# Changing a minibinder against a DUF1573 protein

The target was a DUF1573 domain-containing protein from Segatella buccae.

Target sequence: MIKDENWEWKFIFKEKKKILLHQYKDTITTFFDYYNYTDKVQLIDTIKTSCGCTKVRYPHKPIRVGEKGKIFISIDVTNDSGYFGKTIAVYFHEQKPIMLRVLGKKEYRETRIDN

Starting binder: GEESEAATIMFFITQAAKKNGLKRKGKDYENYLFNASPKELEKILRKNGLSEKEVKLVKKFVKKEKEFLDQ

All structures and binding effects here were predicted by computation, and none was measured.

## Step 1: Positions 11 and 65

With phenylalanine 11 changed to tyrosine and glutamate 65 to alanine, the binder was predicted to bind far worse than the starting design, which remained the template. In the first helix, Phe11 had rested against the target's Lys48, Thr49, Ser50, Thr87, Ala89 and Met99, and tyrosine kept all but Lys48. In the fourth helix, alanine lost the salt bridge to target Arg101 and only grazed Leu103. Either change could have been responsible.

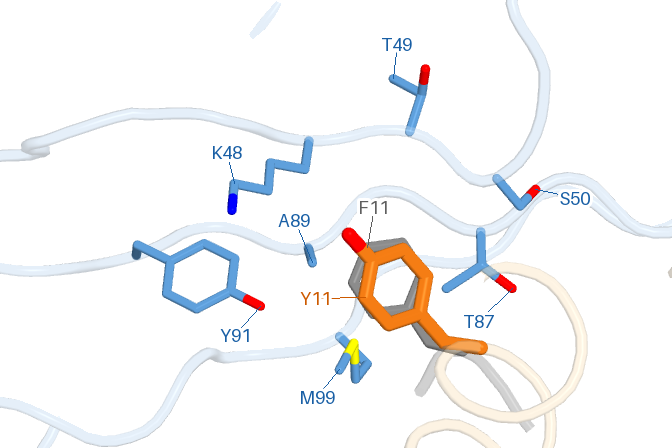
Phenylalanine 11 to tyrosine near target Lys48, Thr87 and Met99, with the old side chain gray, the new one orange and target residues blue. The close-ups each come from a single predicted structure, whose polar contacts are dashed; only those that persist from model to model count as bonds in the text.

## Step 2: Positions 3 and 69

Changing glutamate 3 to alanine and leucine 69 to glutamate gave a much poorer predicted binder. Glu3, in the first helix, had paired with target Lys16, while Leu69, in the fourth, had lain against target Tyr83, Leu103 and Gly104. Neither replacement held a steady contact. A carboxylate probably suited that largely nonpolar patch poorly.

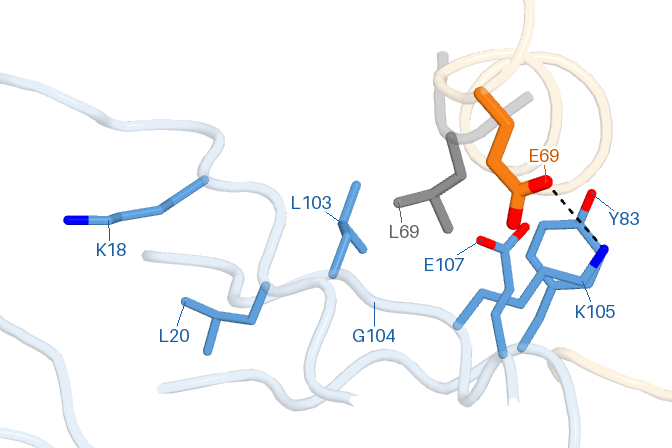
Leucine 69 to glutamate beside target Tyr83, Leu103 and Gly104.

## Step 3: Positions 7 and 18

Alanine 7 to glycine with lysine 18 to arginine, both in the first helix, was predicted to be harmful. Arginine preserved the hydrogen bond to the target's Thr49 backbone, but glycine lost alanine's contact with target Met99. Glycine also tends to destabilize helices, which may have added to the cost.

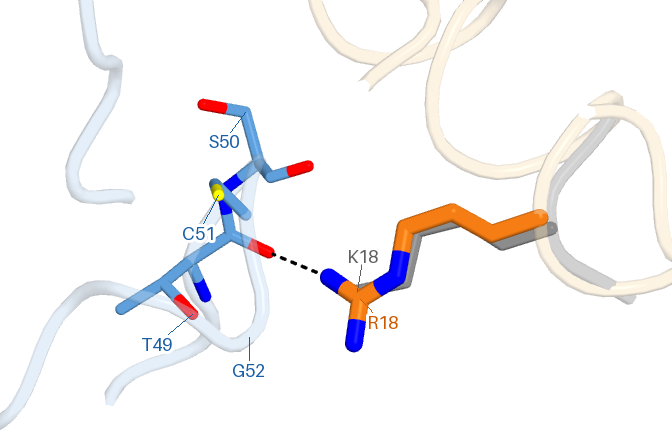
Binder lysine 18 to arginine near target Thr49 and Ser50.

## Step 4: Positions 35 and 65

The design carrying asparagine 35 to leucine and glutamate 65 to tryptophan was inferior by the score. In the second helix, leucine touched target Tyr83 but could not reproduce asparagine's hydrogen bond to its backbone. Tryptophan lay against target Arg101 and Leu103 without a salt bridge. Nonpolar contact apparently did not make up for the lost polar pairings.

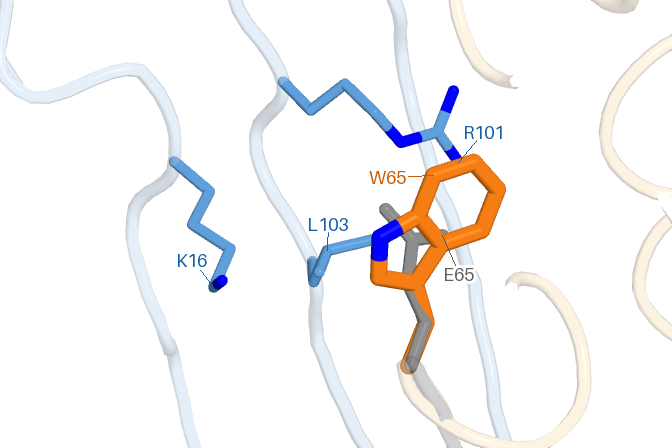
Glutamate 65 to tryptophan beside target Arg101 and Leu103.

## Step 5: Positions 11 and 30

Phenylalanine 11 to tyrosine, this time with glutamate 30 to isoleucine, was predicted to bind much worse. Tyrosine lost touch with target Lys48 and Thr49. Glu30, in the second helix, had hydrogen-bonded to target Ser50 and Thr87 and formed a salt bridge with Arg101. Isoleucine, having no polar group, merely leaned on Ser50.

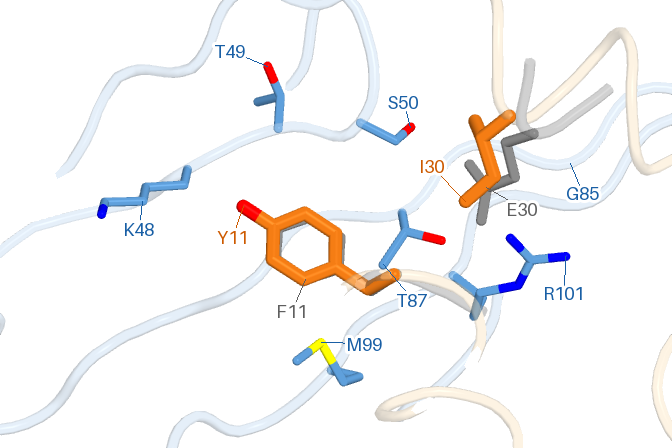
Phenylalanine 11 to tyrosine and glutamate 30 to isoleucine near target Ser50, Thr87 and Arg101.

## Step 6: Positions 34 and 70

A poorer predicted binder came from phenylalanine 34 to alanine with aspartate 70 to lysine. The second helix's Phe34 had covered target Tyr83, Phe84 and Gly85, whereas alanine reached only Tyr83. At the end of the fourth helix, lysine gave up aspartate's hydrogen bond to target Tyr83 and salt bridge with Lys105. Lost bulk and reversed charge were both plausible causes.

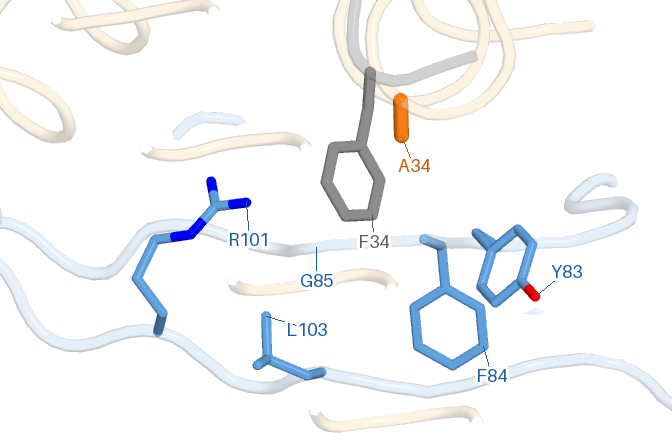
Phenylalanine 34 to alanine beside target Tyr83, Phe84 and Gly85.

## Step 7: Positions 28 and 68

Aspartate 28 to glycine with phenylalanine 68 to threonine was predicted to be harmless, though no improvement, so the template stayed. The loop residue Asp28 had touched target Cys51 and paired with Lys86, but also sat near the like-charged Asp80. Glycine shed all of these, perhaps cancelling good against bad. In the fourth helix, threonine met target Lys16 in place of Lys18 and Leu103, suggesting that Phe68's ring was dispensable.

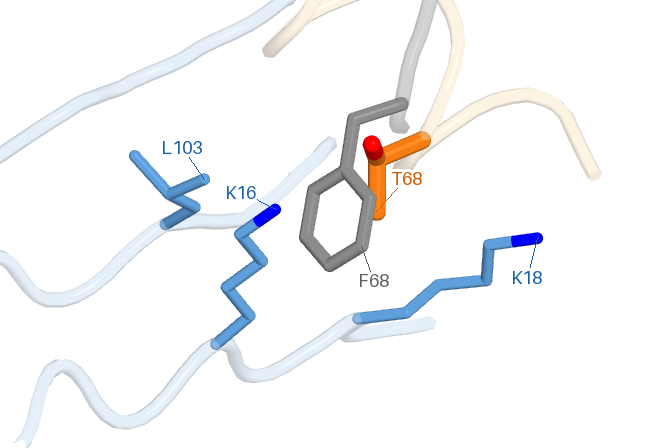
Phenylalanine 68 to threonine near target Lys16, Lys18 and Leu103.

## Step 8: Positions 31 and 61

After asparagine 31 was changed to methionine and phenylalanine 61 to tyrosine, the design was predicted to bind worse. From the second helix, Asn31 had hydrogen-bonded to target Asp80 and the Gly85 backbone. Methionine touched Asp80 and Phe84 but made neither bond. In the fourth helix, tyrosine only brushed target Arg101, on which Phe61 had rested.

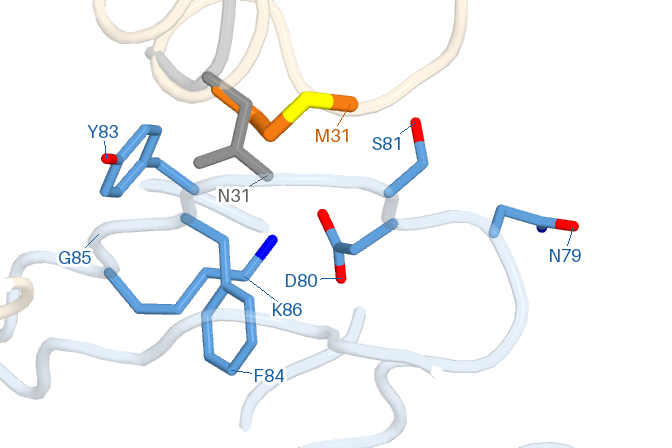
Asparagine 31 to methionine near target Asp80, Phe84 and Gly85.

## Step 9: Positions 4 and 11

Serine 4 to alanine with phenylalanine 11 to histidine left predicted binding about the same, and the template was kept. Neither residue at position 4, in the first helix, engaged the target steadily. Histidine retained only target Ala89 and Met99 from phenylalanine's contacts, but added a hydrogen bond to Tyr91. That bond may have compensated for the smaller ring.

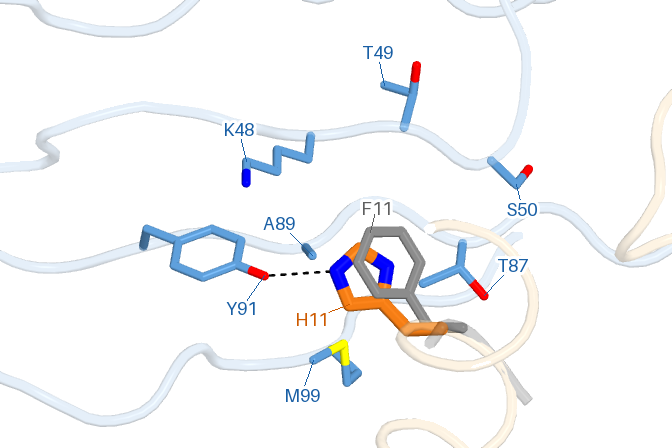
Phenylalanine 11 to histidine near target Ala89, Tyr91 and Met99.

## Step 10: Positions 3 and 8

Glutamate 3 to arginine with threonine 8 to aspartate was inferior by the score. Arginine found a salt bridge with target Glu15, but placed its positive charge near Lys16, the former partner of Glu3. Aspartate, also in the first helix, still touched target Met99, although a charged group was probably a poor neighbor for that nonpolar side chain.

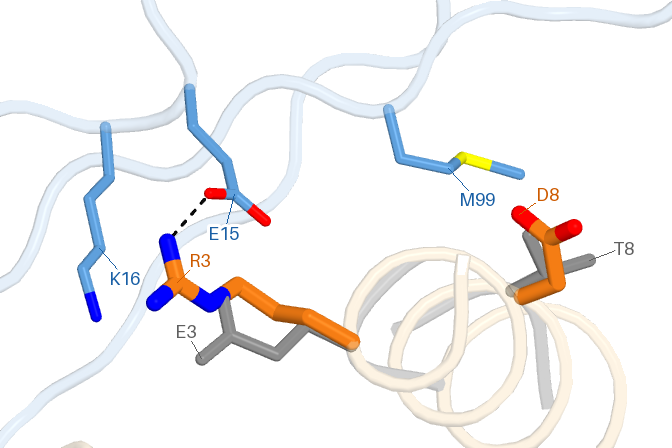
Glutamate 3 to arginine and threonine 8 to aspartate near target Glu15, Lys16 and Met99.

## Step 11: Positions 3 and 35

Together, glutamate 3 to aspartate and asparagine 35 to tyrosine were predicted to be very harmful. The shorter acid scarcely reached target Lys16. Tyrosine touched target Tyr83 and hydrogen-bonded to the backbone there and at Ser81, but the neighboring binder Phe34 lost target Gly85. These modest shifts did not readily explain so large a drop.

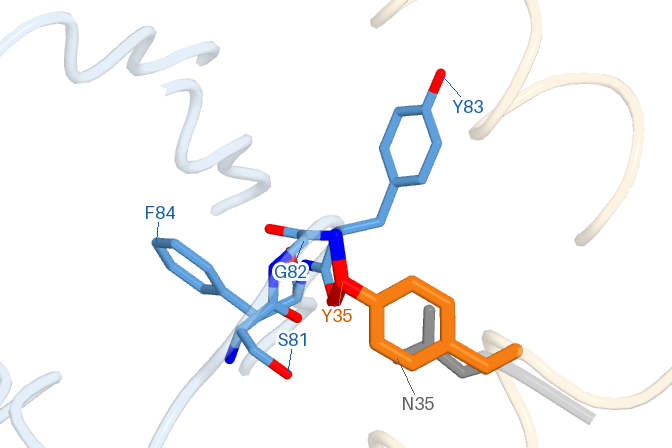
Asparagine 35 to tyrosine beside target Ser81, Gly82 and Tyr83.

## Step 12: Positions 28 and 65

Aspartate 28 to alanine with glutamate 65 to lysine made a far poorer predicted binder. The complex could not be placed reliably, so no new contacts could be read. Since removing the Asp28 side chain had been tolerated in step 7, the likelier cause was lysine, which would bring a positive charge toward target Arg101.

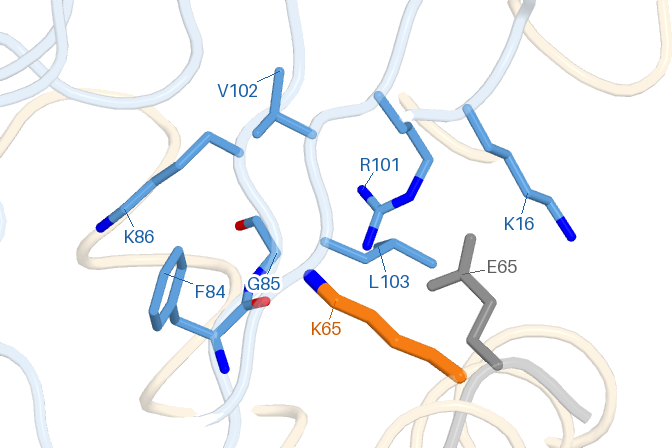
Glutamate 65 to lysine, laid onto the template's pose, near target Arg101 and Leu103.

## Step 13: Positions 7 and 11

The binder with alanine 7 to glycine and phenylalanine 11 to glutamine was predicted to bind far worse. Glutamine held no steady contact, glycine hardly met target Met99, and binder Thr8 lost Met99 too. The first helix seemed to lose much of its footing without the ring and the methyl group.

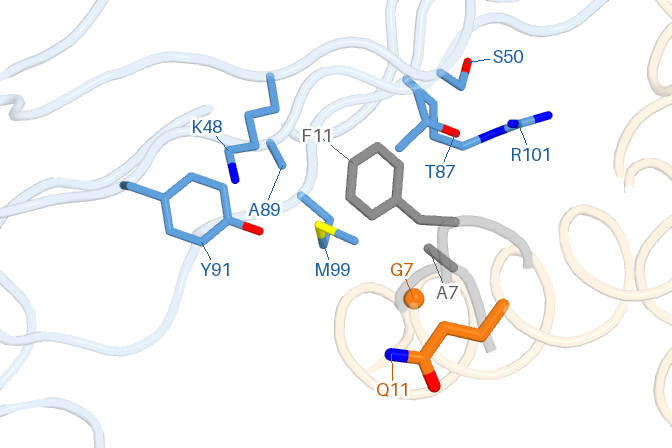
Phenylalanine 11 to glutamine and alanine 7 to glycine near target Thr87, Ala89 and Met99.

## Step 14: Positions 11 and 65

Phenylalanine 11 to glutamine with glutamate 65 to methionine was far inferior by the score. Glutamine touched only target Ser50 and Thr87, and binder Ala7 and Thr8 both parted from target Met99. Methionine kept target Leu103 but could not pair with Arg101. A flexible amide again appeared to be a poor substitute for a ring, though the lost salt bridge could also have mattered.

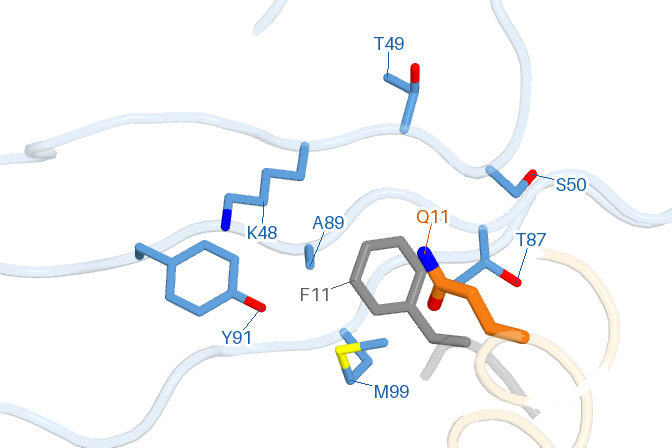
Phenylalanine 11 to glutamine near target Ser50, Thr87 and Met99.

## Step 15: Positions 31 and 61

Asparagine 31 to lysine with phenylalanine 61 to tyrosine was predicted to be harmful. Lysine touched target Asp80 and hydrogen-bonded to the Asn79 backbone, abandoning Phe84 and Gly85. Tyrosine this time hydrogen-bonded to target Arg101. Because step 8 also carried Tyr61, its effect could not be separated from the loss of Asn31.

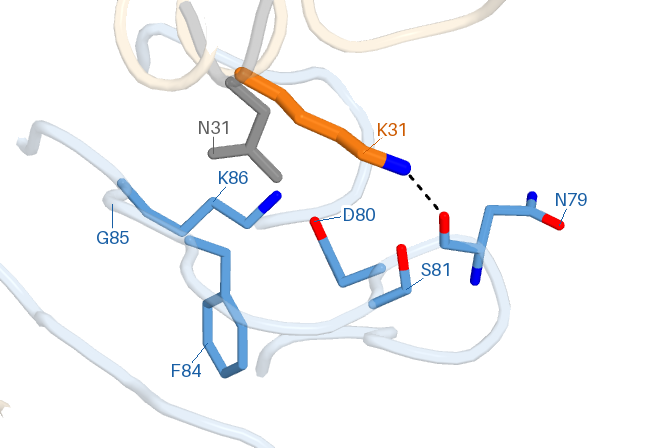
Asparagine 31 to lysine near target Asn79, Asp80 and Gly85.

## Step 16: Positions 28 and 30

Aspartate 28 to tyrosine with glutamate 30 to aspartate was predicted to bind better, and this design became the template. Tyrosine lay against target Cys51 and Cys53, whose sulfur-containing side chains could suit an aromatic ring. Asp30 kept the hydrogen bond to target Ser50, gave up Thr87 and Arg101, and took over the Lys86 salt bridge from Asp28, along with its closeness to Asp80. Binder Asn31 shifted its backbone bonding to target Ser81 and Tyr83. The pair may have worked by adding packing while preserving a partner for Lys86.

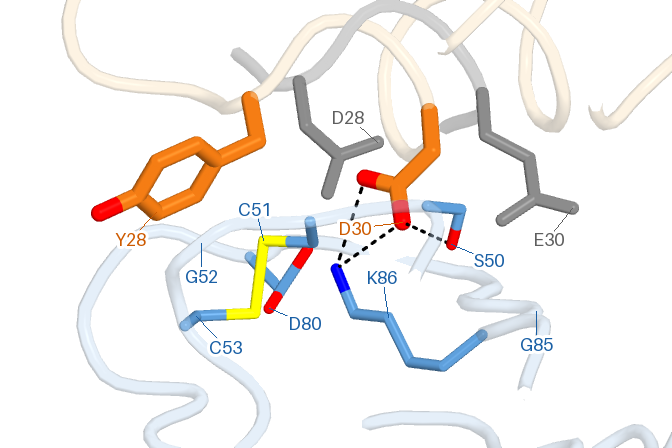
Glutamate 30 to aspartate and aspartate 28 to tyrosine near target Ser50, Cys51, Cys53 and Lys86.

## Step 17: Positions 4 and 69

On the new template, serine 4 to glutamine with leucine 69 to valine was predicted to be helpful, and both changes were kept. Glutamine reached where serine had not, touching target Met99 and hydrogen-bonding to its backbone. Valine preserved the contacts with target Tyr83, Leu103 and Gly104 and traded Lys18 for Lys105. The added hydrogen bond was a plausible source of the gain, but neither change was tried alone.

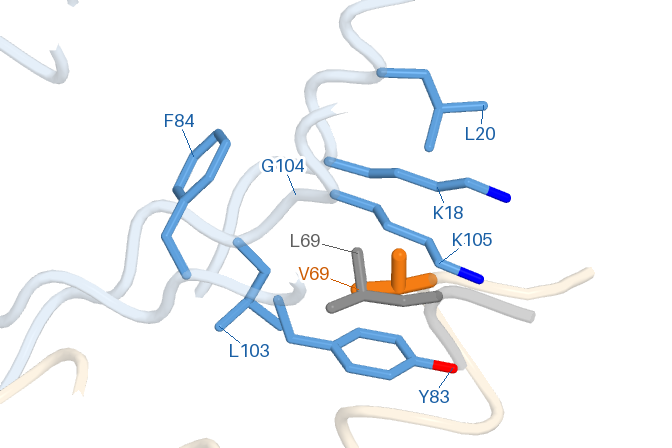
Leucine 69 to valine beside target Tyr83, Leu103, Gly104 and Lys105.

## The final design

The best design came from step 17 and carried Gln4, Tyr28, Asp30 and Val69. It was a far better predicted binder than the start, with a confidently modelled interface.

Final binder: GEEQEAATIMFFITQAAKKNGLKRKGKYYDNYLFNASPKELEKILRKNGLSEKEVKLVKKFVKKEKEFVDQ

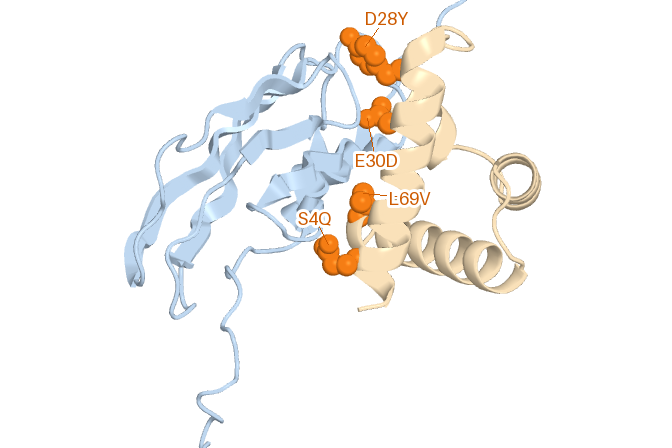
The final complex, with the target pale blue, the binder pale orange and the side chains that differ from the start as orange spheres.

## What the target wants from a binder

Because changes came in pairs, preferences at single positions remained inferences. Along the binder's first helix, the predictions favored phenylalanine at 11 against the target's strands around Thr87, Ala89 and Met99, with histidine tolerated. Ala7, Thr8 and a glutamine at 4 gathered around target Met99, and glutamate at 3 reached target Lys16.

In the binder's loop and second helix, they favored tyrosine at 28 against the target's cysteines, paired with aspartate at 30 for target Ser50 and Lys86. Asparagines at 31 and 35 bonded to the target backbone at Ser81 and Tyr83, while Phe34 covered target Tyr83 to Gly85.

In the fourth helix, they favored Phe61 and Glu65 at target Arg101, a branched nonpolar residue at 69 between target Tyr83 and Leu103, and aspartate at 70 for target Lys105. Position 68 appeared more forgiving.

The predictions argued against tyrosine or glutamine at 11, glycine at 7, an acid at 8 or 69, isoleucine at 30, alanine at 34 and bulkier replacements for either asparagine. They also favored leaving the acids at 3, 65 and 70 in place, since every design that replaced one was predicted to bind worse.